# Mutating a minibinder against a MobC family protein

The target is a MobC family plasmid mobilization relaxosome protein from an unclassified Symploca. Its site is a long, mostly helical surface, where hydrophobic side chains lie among polar and acidic ones.

Target sequence: MTRKTKRSNHIHIRLSDSEYNQIQTKAEQLGISMSEFVRRAAFRRELPQPLPQINLDAYSELGQIKLELNRMGINLNQIAKACNSSVQLGEPVVVNRGLLESNQNLISQTQQQITVLASAITNLKFEPAIVQSAASFGAIT

The 76-residue starting binder: MKKVLIVILFLLFQPVFELYKNQKELFKEQGDSPDIKSVIKSGKSIARRILNIMEKFGKDDPESKKIVKKYKKAID

Folding the sequences together gives this model.
């Protein structure tokens, strides 16, 4: 935001505690100062839009998925170690290493994709790189 | 906007569904220990969470509803 307008005047208004809190909350939700909120409201300028609730819900779910993927990776490693120990004790239990590596790679790949998607959701719009990636993957249908 | 997000979510779903299938194959012959059940349950849970997000974004899109219904059935 550029500072090109000279603002040399002040006004003072008295507000109830409720009025002050409402203005403060609305300004915080929009990511602007209380002065800027009041100025935009007084001159009927467009206010920034808050994130839609559906986008916030999706962001929260992606966070939970990322946590679950991390736990799964740890548990997979523990199970693989336990299976290898059983083989050392003479039991005929063998973990397929190719599938284990494939699962670890899929977990890592998915976590990276979640990070990118979560960023796009919080930004209210898709970055050109994300749209381009979706278009490339969309051809796989 | 919502259609692009649904496509990206489905692209995210594909490796998760593959992970779930691979886990069932990986532990197919390992018996039914609580630790193996927990990993498979987590894979199912993750896949279902992505489908739930897709369902919310695509409730007005018949193709998305069909895809979500199909894969929810496949992981149940």
């Amino acid at each position: 935001m550029t500072r090109k307008t000279k603002r040399s005047n002040h006004i003072h208004i008295r507000l109830s505690d409720s009025e002050y809190n409402q203005i403060q909350t609305k300004a915080e939700q929009l990511g602007i100062s209380m002065s800027e909120f009041v100025r935009r409201a007084a001159f009927r300028r467009e206010l920034p839009q808050p994130l839609p609730q559906i986008n916030l819900d999706a962001y929260s779910e992606l966070g939970q998925i990322k946590l679950e993927l991390n736990r799964m990776g740890i548990n997979l490693n523990q199970i693989a170690k336990a299976c290898n120990s059983s083989v050392q004790l003479g039991e005929p239990v063998v973990v397929n290493r190719g599938l284990l590596e494939s699962n670890q790679n899929l977990i890592s790949q998915t976590q990276q994709q979640i990070t990118v998607l979560a960023s796009a959701i919080t930004n209210l719009k898709f970055e050109p790189a994300i749209v381009q990636s979706a278009a490339s993957f969309g051809a796989i249908t | 906007m919502k259609k692009v997000l649904i496509v990206i979510l489905f692209l995210l779903f594909q490796p998760v569904f593959e992970l779930y299938k691979n886990q069932k194959e990986l532990f197919k012959e390992q018996g039914d220990s609580p630790d193996i059940k927990s990993v498979i349950k987590s894979g199912k849970s993750i896949a279902r969470r992505i489908l739930n997000i897709m369902e919310k974004f695509g409730k007005d899109d018949p193709e998305s509803k069909k895809i979500v219904k199909k894969y929810k059935k496949a992981i149940d």

Every structure and binding verdict here comes from computation, not measurement. Each variant adds two binder mutations to the template, the best design so far.

## Leucine 12 to valine, leucine 26 to phenylalanine

Q: Leu12 touches target Gln113 and Ile114; Leu26 meets target Asn96, Leu99 and Leu100. What would you expect from these mutations?

A: Expect roughly unchanged binding, so the template stays. The binder shifts, with Val12 reaching target Leu62 and Leu117 and Phe26 keeping only Leu99. Gains and losses may cancel.

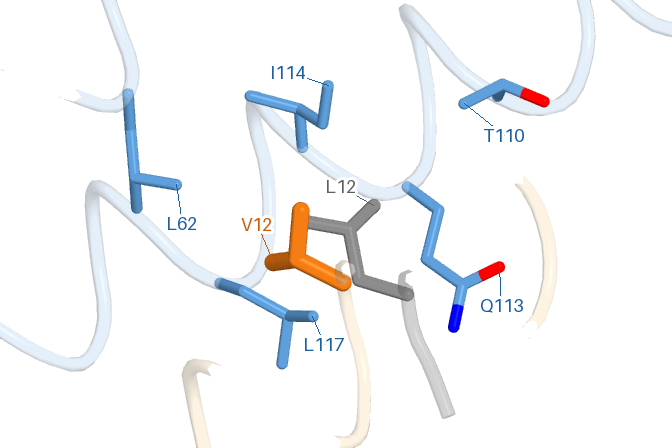
Leucine 12 to valine, old side chain gray and new orange, with target residues including Gln113 and Ile114 in blue. These views use one predicted model apiece and draw its polar contacts as dashes; a bond that most other predictions lack is treated as absent in the text.

## Leucine 11 to glutamine, leucine 19 to methionine

Q: Leu11 grazes target Gln113; Leu19 sits against target Met72, Asn103, Leu106 and Ile107. Would skipping this variant mean missing a better binder?

A: Yes, predicted binding improves, and this becomes the template. Met19 adds target Leu69 and a backbone hydrogen bond to Asn103. Its flexibility may help, as may a polar Gln11 at the rim.

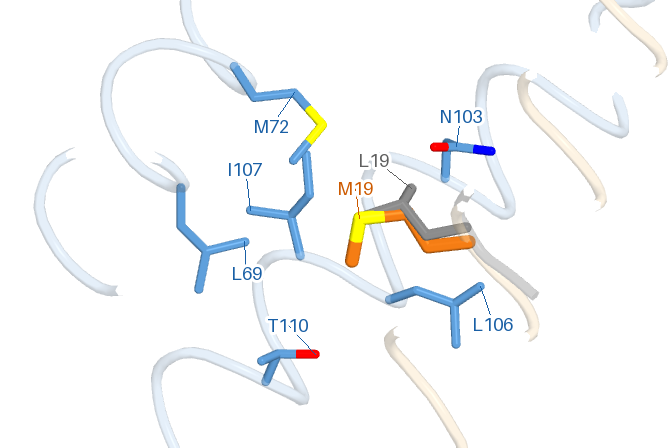
Leucine 19 to methionine, with target Leu69, Met72 and Asn103.

## Leucine 12 to arginine, methionine 19 to phenylalanine

Q: Leu12 contacts target Thr110, Gln113 and Ile114; Met19 reaches from target Leu69 to Leu106. Is the interaction likely to be reinforced?

A: No, it is predicted to be badly undermined. The binder shifts, Arg12 keeps only target Gln113, and Phe19 only Asn103 and Leu106. A charge and a rigid ring may fit these greasy spots poorly.

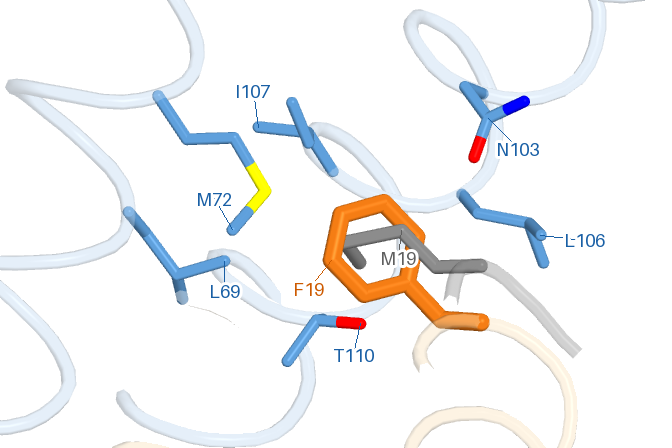
Methionine 19 to phenylalanine, with target Met72, Asn103 and Leu106.

## Leucine 12 to asparagine, arginine 49 to isoleucine

Q: Leu12 rests on target Ile114; Arg49 forms salt bridges with target Glu61 and Glu68. What should happen?

A: Expect weaker binding. Asn12 leaves target Ile114 and Ile49 cannot pair with the glutamates, so either loss could be responsible.

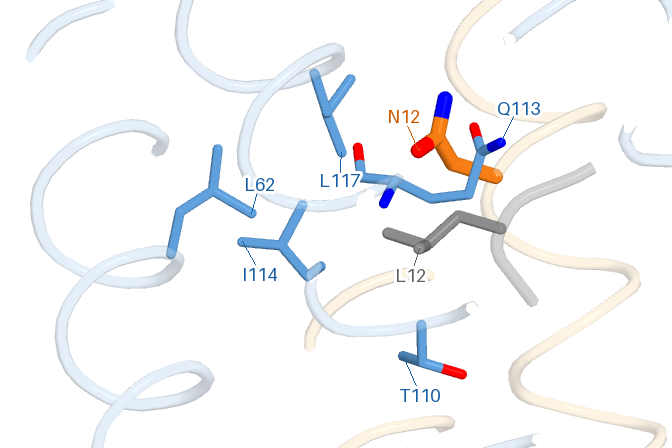
Leucine 12 to asparagine, with target Gln113, Ile114 and Leu117.

## Leucine 12 to isoleucine, phenylalanine 57 to tyrosine

Q: Leu12 meets target Thr110, Gln113 and Ile114; Phe57 covers target Ile54 and Ala58. Would dropping this pair cost us an improvement?

A: No, predicted binding declines. Ile12 moves toward target Leu62 and Leu117, and Tyr57 hydrogen-bonds to target Asp57. Losses elsewhere, including binder Ser45's bond to target Glu68, may outweigh this.

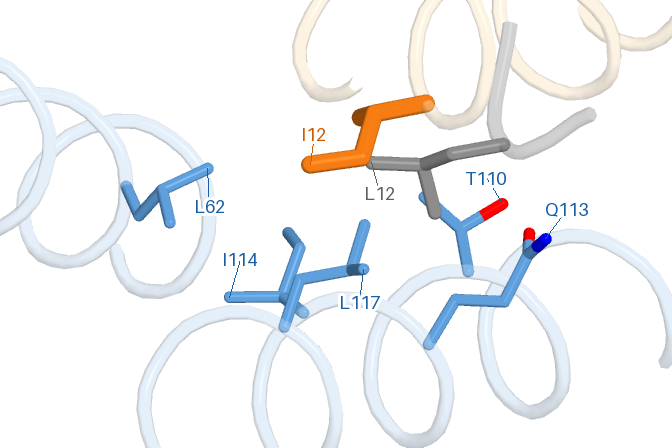
Leucine 12 to isoleucine, with target Leu62, Ile114 and Leu117.

## Asparagine 22 to glutamine, valine 39 to proline

Q: Asn22 hydrogen-bonds to target Ser102; Val39 lies against target Met72 and Leu76. Is a firmer interaction likely?

A: No, a weaker one is predicted. Gln22 adds hydrogen bonds to target Asn103, but Pro39 loses target Met72. Proline probably strains the binder's second helix.

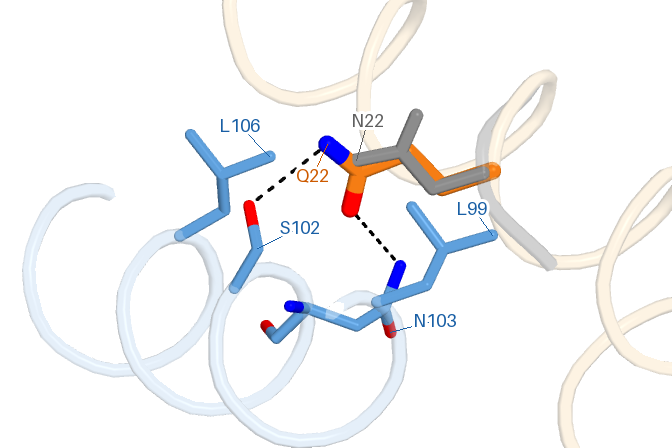
Asparagine 22 to glutamine, with target Leu99, Ser102 and Asn103.

## Isoleucine 53 to tyrosine, lysine 56 to tyrosine

Q: Ile53 touches target Ala58 and Glu61; Lys56 touches target Ile54 and pairs with Asp57. What would you expect?

A: Expect binding to weaken. Tyr53 gains contact with target Asp57, but Tyr56 gives up the salt bridge, which the added bulk may not repay.

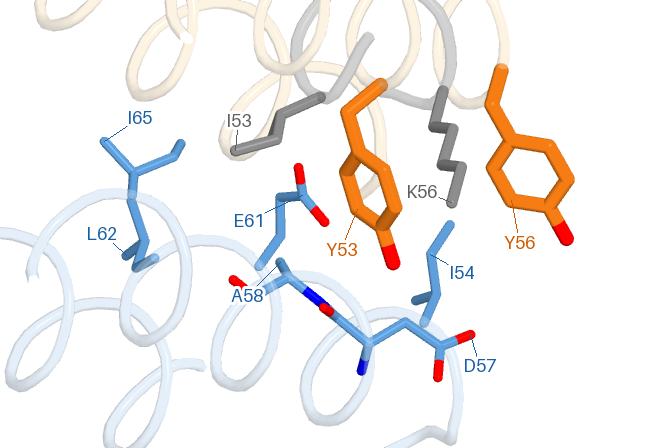
Isoleucine 53 and lysine 56 to tyrosine, with target Ile54, Asp57 and Glu61.

## Leucine 26 to valine, glutamate 29 to glutamine

Q: Leu26 contacts target Asn96 and Leu99; Glu29 brushes target Val94 and Asn96. Would omitting this variant mean missing a better binder?

A: Yes, it is predicted to bind better and becomes the template. Val26 keeps only target Leu99, and Gln29 has no lasting partner. The contacts do not readily explain the gain.

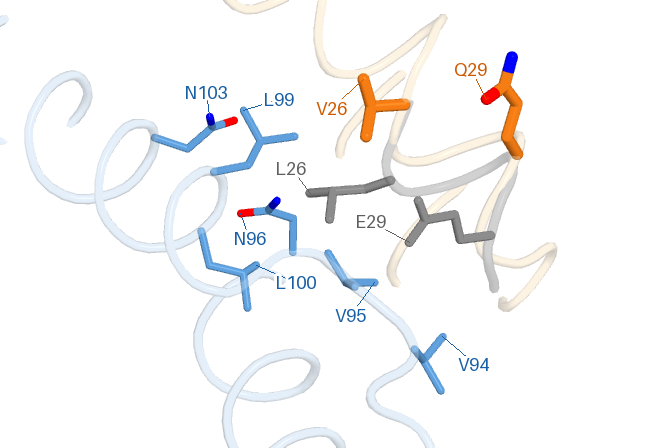
Leucine 26 to valine and glutamate 29 to glutamine, with target Val94, Asn96 and Leu99.

## Methionine 1 to serine, valine 39 to phenylalanine

Q: Met1 leans on target Phe126, and Val39 on target Met72, Asn75 and Leu76. Are these mutations likely to reinforce binding?

A: No, modelled binding falls. Ser1 nearly lets go, while Phe39 trades target Asn75 for Asn103. Lost packing or an oversized ring could be the cause.

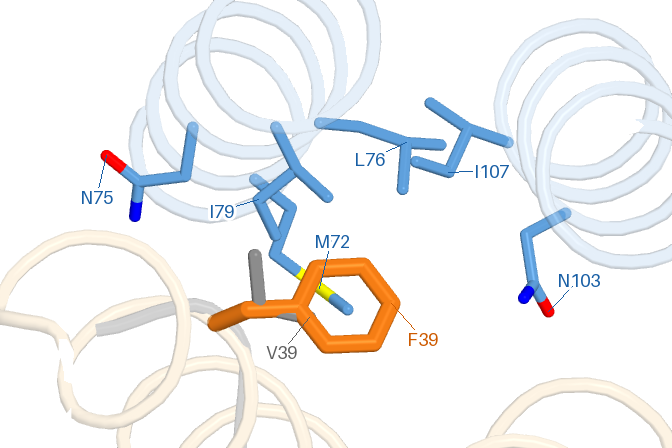
Valine 39 to phenylalanine, with target Met72, Leu76 and Asn103.

## Valine 39 to isoleucine, isoleucine 53 to aspartate

Q: Val39 meets target Met72, Asn75 and Leu76; Ile53 meets target Ala58, Glu61 and Leu62. What is your forecast?

A: Expect far weaker binding. Ile39 keeps the same partners, but Asp53 puts a negative charge beside target Glu61, and the binder shifts. Repulsion and lost packing are the likely reasons.

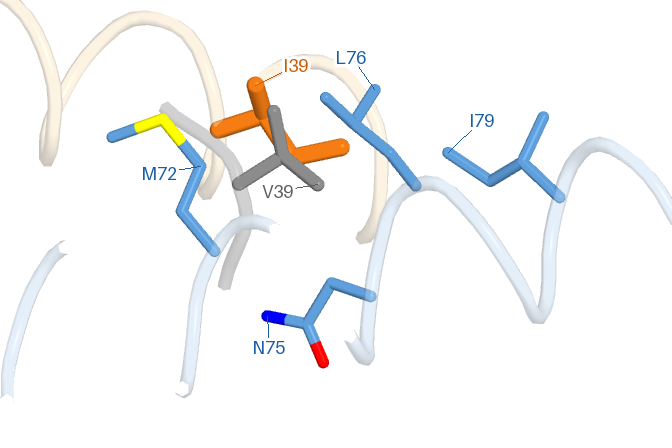
Valine 39 to isoleucine, with target Met72, Asn75 and Leu76.

## Leucine 12 to isoleucine, isoleucine 50 to valine

Q: Leu12 now touches target Thr110 and Gln113; Ile50 skims target Ile65. Would passing over this pair forfeit a gain?

A: No, predicted binding is about the same, and the template stays. Ile12 exchanges target Thr110 for Ile114, perhaps an even trade, while Val50 remains marginal.

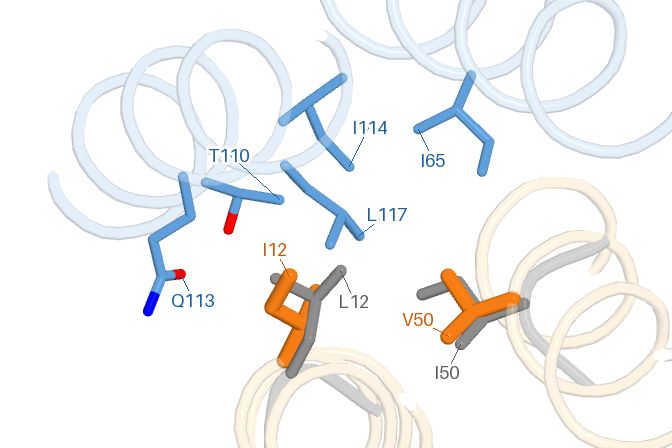
Leucine 12 to isoleucine and isoleucine 50 to valine, with target Ile65, Gln113 and Ile114.

## Leucine 12 to isoleucine, valine 26 to threonine

Q: Leu12 contacts target Thr110 and Gln113; Val26 contacts target Leu99. Is the interaction likely to strengthen?

A: Yes, it is predicted to, and both mutations join the template. Ile12 again finds target Ile114, and Thr26 keeps Leu99. A hydroxyl may suit this edge of the site, though neither mutation is tested alone.

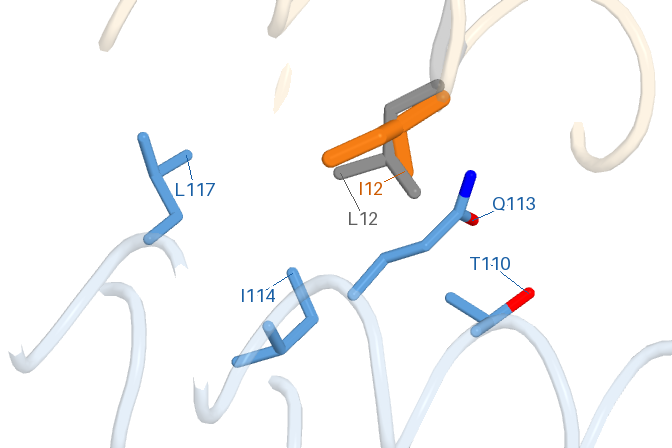
Leucine 12 to isoleucine, with target Thr110, Gln113 and Ile114.

## Isoleucine 12 to methionine, methionine 19 to valine

Q: Ile12 touches target Gln113 and Ile114; Met19 touches target Met72, Asn103 and Leu106. What would you expect?

A: Expect much weaker binding. Met12 swaps target Ile114 for Thr110 and Leu117, while Val19 retains only target Leu106. Valine is probably too short to bridge the target's helices.

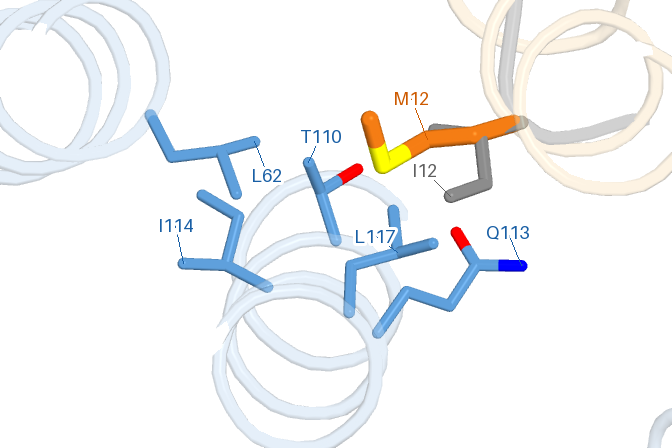
Isoleucine 12 to methionine, with target Thr110, Ile114 and Leu117.

## Serine 45 to asparagine, phenylalanine 57 to tyrosine

Q: Ser45 grazes target Glu68; Phe57 covers target Ile54, Asn55 and Ala58. Would dropping this variant lose a better binder?

A: No, computed binding is similar, so the template stands. Asn45 settles against target Glu68 and Tyr57 hydrogen-bonds to target Asn55. These polar contacts may merely replace ones with water.

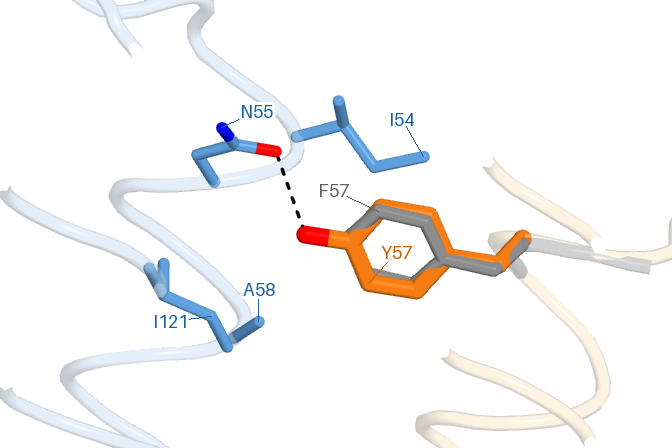
Phenylalanine 57 to tyrosine, with target Ile54, Asn55 and Ala58.

## Glutamine 30 to phenylalanine, phenylalanine 57 to tyrosine

Q: Gln30 touches target Val94 and bonds to Asn96's backbone; Phe57 meets target Ile54, Asn55 and Ala58. Is reinforcement likely?

A: No, predicted binding holds level, and neither mutation is kept. Phe30 exchanges the hydrogen bond for contact with target Val95, plausibly a fair swap, and Tyr57 again bonds to target Asn55.

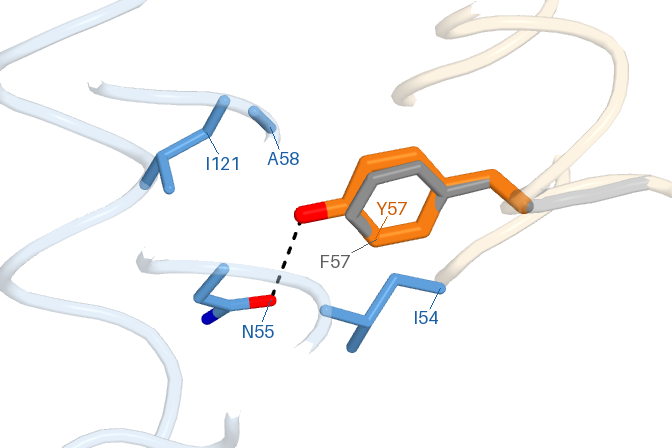
Phenylalanine 57 to tyrosine, beside target Ile54, Asn55 and Ala58.

## Isoleucine 46 to leucine, isoleucine 50 to tyrosine

Q: Ile46 sits on target Glu68 and Leu69; Ile50 hardly reaches target Ile65. What should happen?

A: Expect a large drop in binding. Both new residues engage target Ile65, but binder Ile12 and Ile36 lose target Ile114 and Ile79, respectively. Tyrosine's bulk may disturb the wider fit.

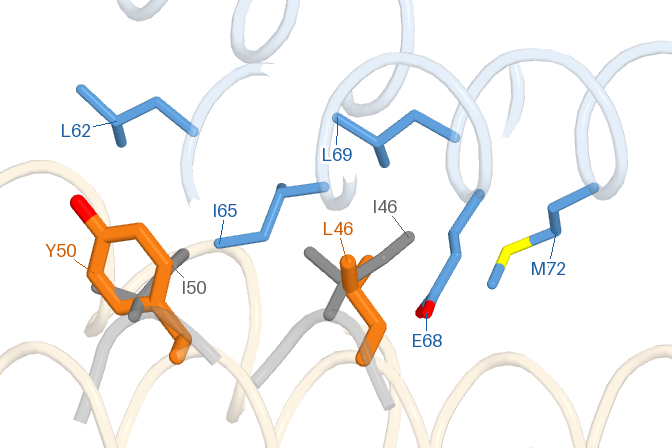
Isoleucine 46 to leucine and isoleucine 50 to tyrosine, with target Ile65, Glu68 and Leu69.

## Isoleucine 8 to methionine, isoleucine 46 to methionine

Q: Ile8 contacts target Leu117, Phe126 and Ile130; Ile46 contacts target Glu68 and Leu69. Would skipping these mean missing an improvement?

A: No, predicted binding declines. Met8 adds target Val116 and Ala120, and Met46 adds target Ile65 and Met72. Those gains leave the decline unexplained, though ordering flexible chains may be costly.

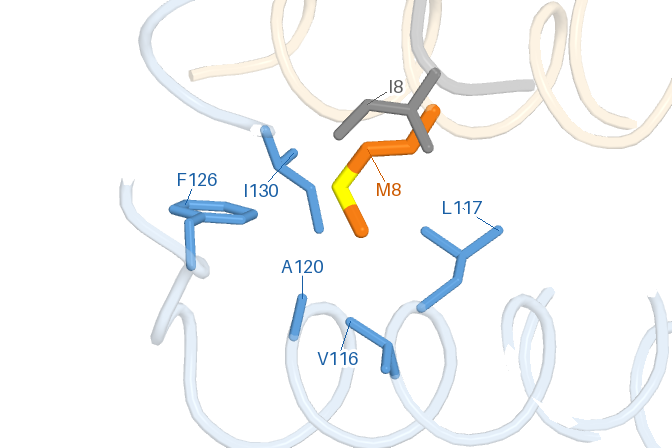
Isoleucine 8 to methionine, with target Leu117, Phe126 and Ile130.

## Valine 4 to alanine, leucine 5 to isoleucine

Q: Val4 touches target Ala134; Leu5 touches target Leu117, Ile121 and Phe126. Is binding likely to tighten?

A: No, little change is predicted, and the template stays. Ala4 loses contact and Ile5 only brushes target Ile121, suggesting that these positions contribute little.

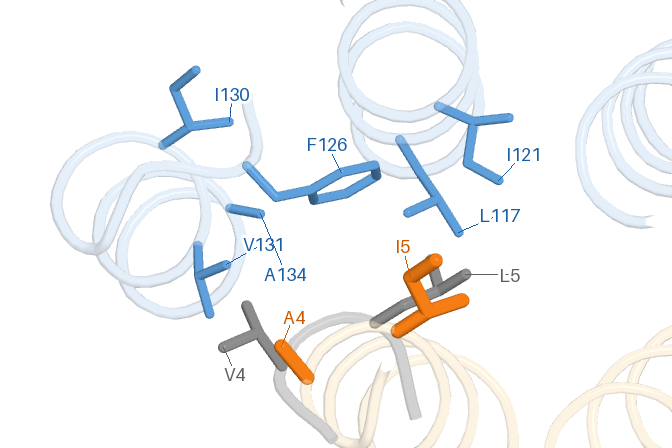
Valine 4 to alanine and leucine 5 to isoleucine, with target Ile121, Phe126 and Ala134.

## Isoleucine 8 to leucine, asparagine 22 to aspartate

Q: Ile8 meets target Leu117, Phe126 and Ile130; Asn22 skims target Leu99. Would leaving this pair out sacrifice a better binder?

A: No, modelled binding is much the same, and neither is kept. Leu8 adds target Ala134 and Asp22 stays peripheral, probably preserving the fit.

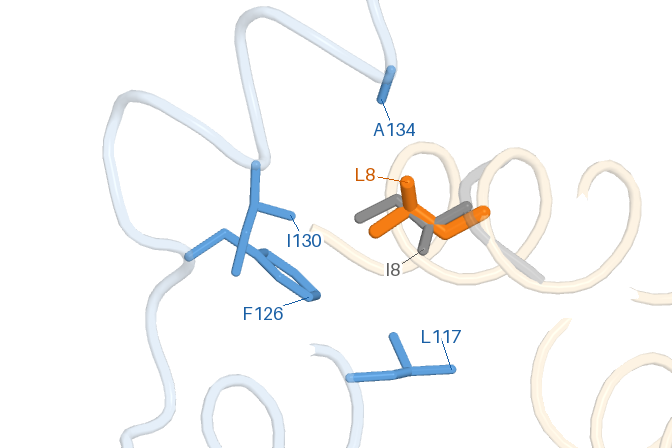
Isoleucine 8 to leucine, with target Leu117, Phe126, Ile130 and Ala134.

## What this target wants

The best design carries leucine 11 to glutamine, leucine 12 to isoleucine, leucine 19 to methionine, leucine 26 to threonine and glutamate 29 to glutamine. It is predicted to bind far better than the start, with a confidently modelled interface.

Final sequence: MKKVLIVILFQIFQPVFEMYKNQKETFKQQGDSPDIKSVIKSGKSIARRILNIMEKFGKDDPESKKIVKKYKKAID

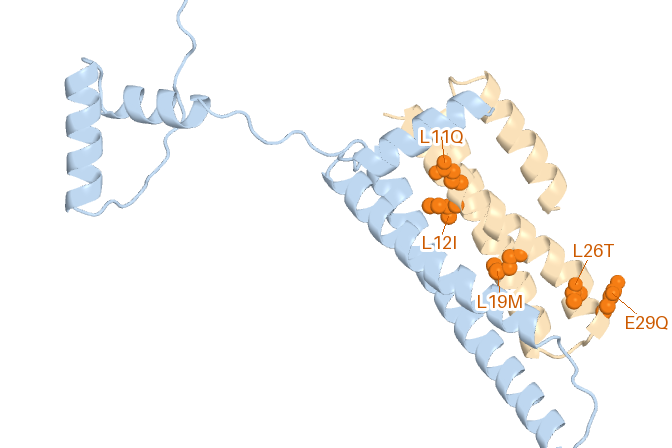
The final complex, target pale blue and binder pale orange, with side chains that differ from the start as orange spheres.

Because mutations come in pairs, preferences at single positions are inferences. On the binder's first helix, the predictions favor isoleucine or leucine at 8 against target Phe126, a branched hydrophobic residue at 12 against target Ile114, and methionine at 19 between target Met72 and Leu106. A small residue suits 26, beside target Leu99.

On the second helix, they favor keeping compact, hydrophobic Val39, Ile46 and Ile53, an aromatic ring at 57, and positive Arg49 and Lys56 near target Glu61 and Asp57.

They disfavor variants with arginine or asparagine at 12, valine or phenylalanine at 19, proline at 39, rings at 39, 50 or 53, or a negative charge at 53. Overall, the predictions favor side chains matched to the site in shape and charge over those that simply touch more of it.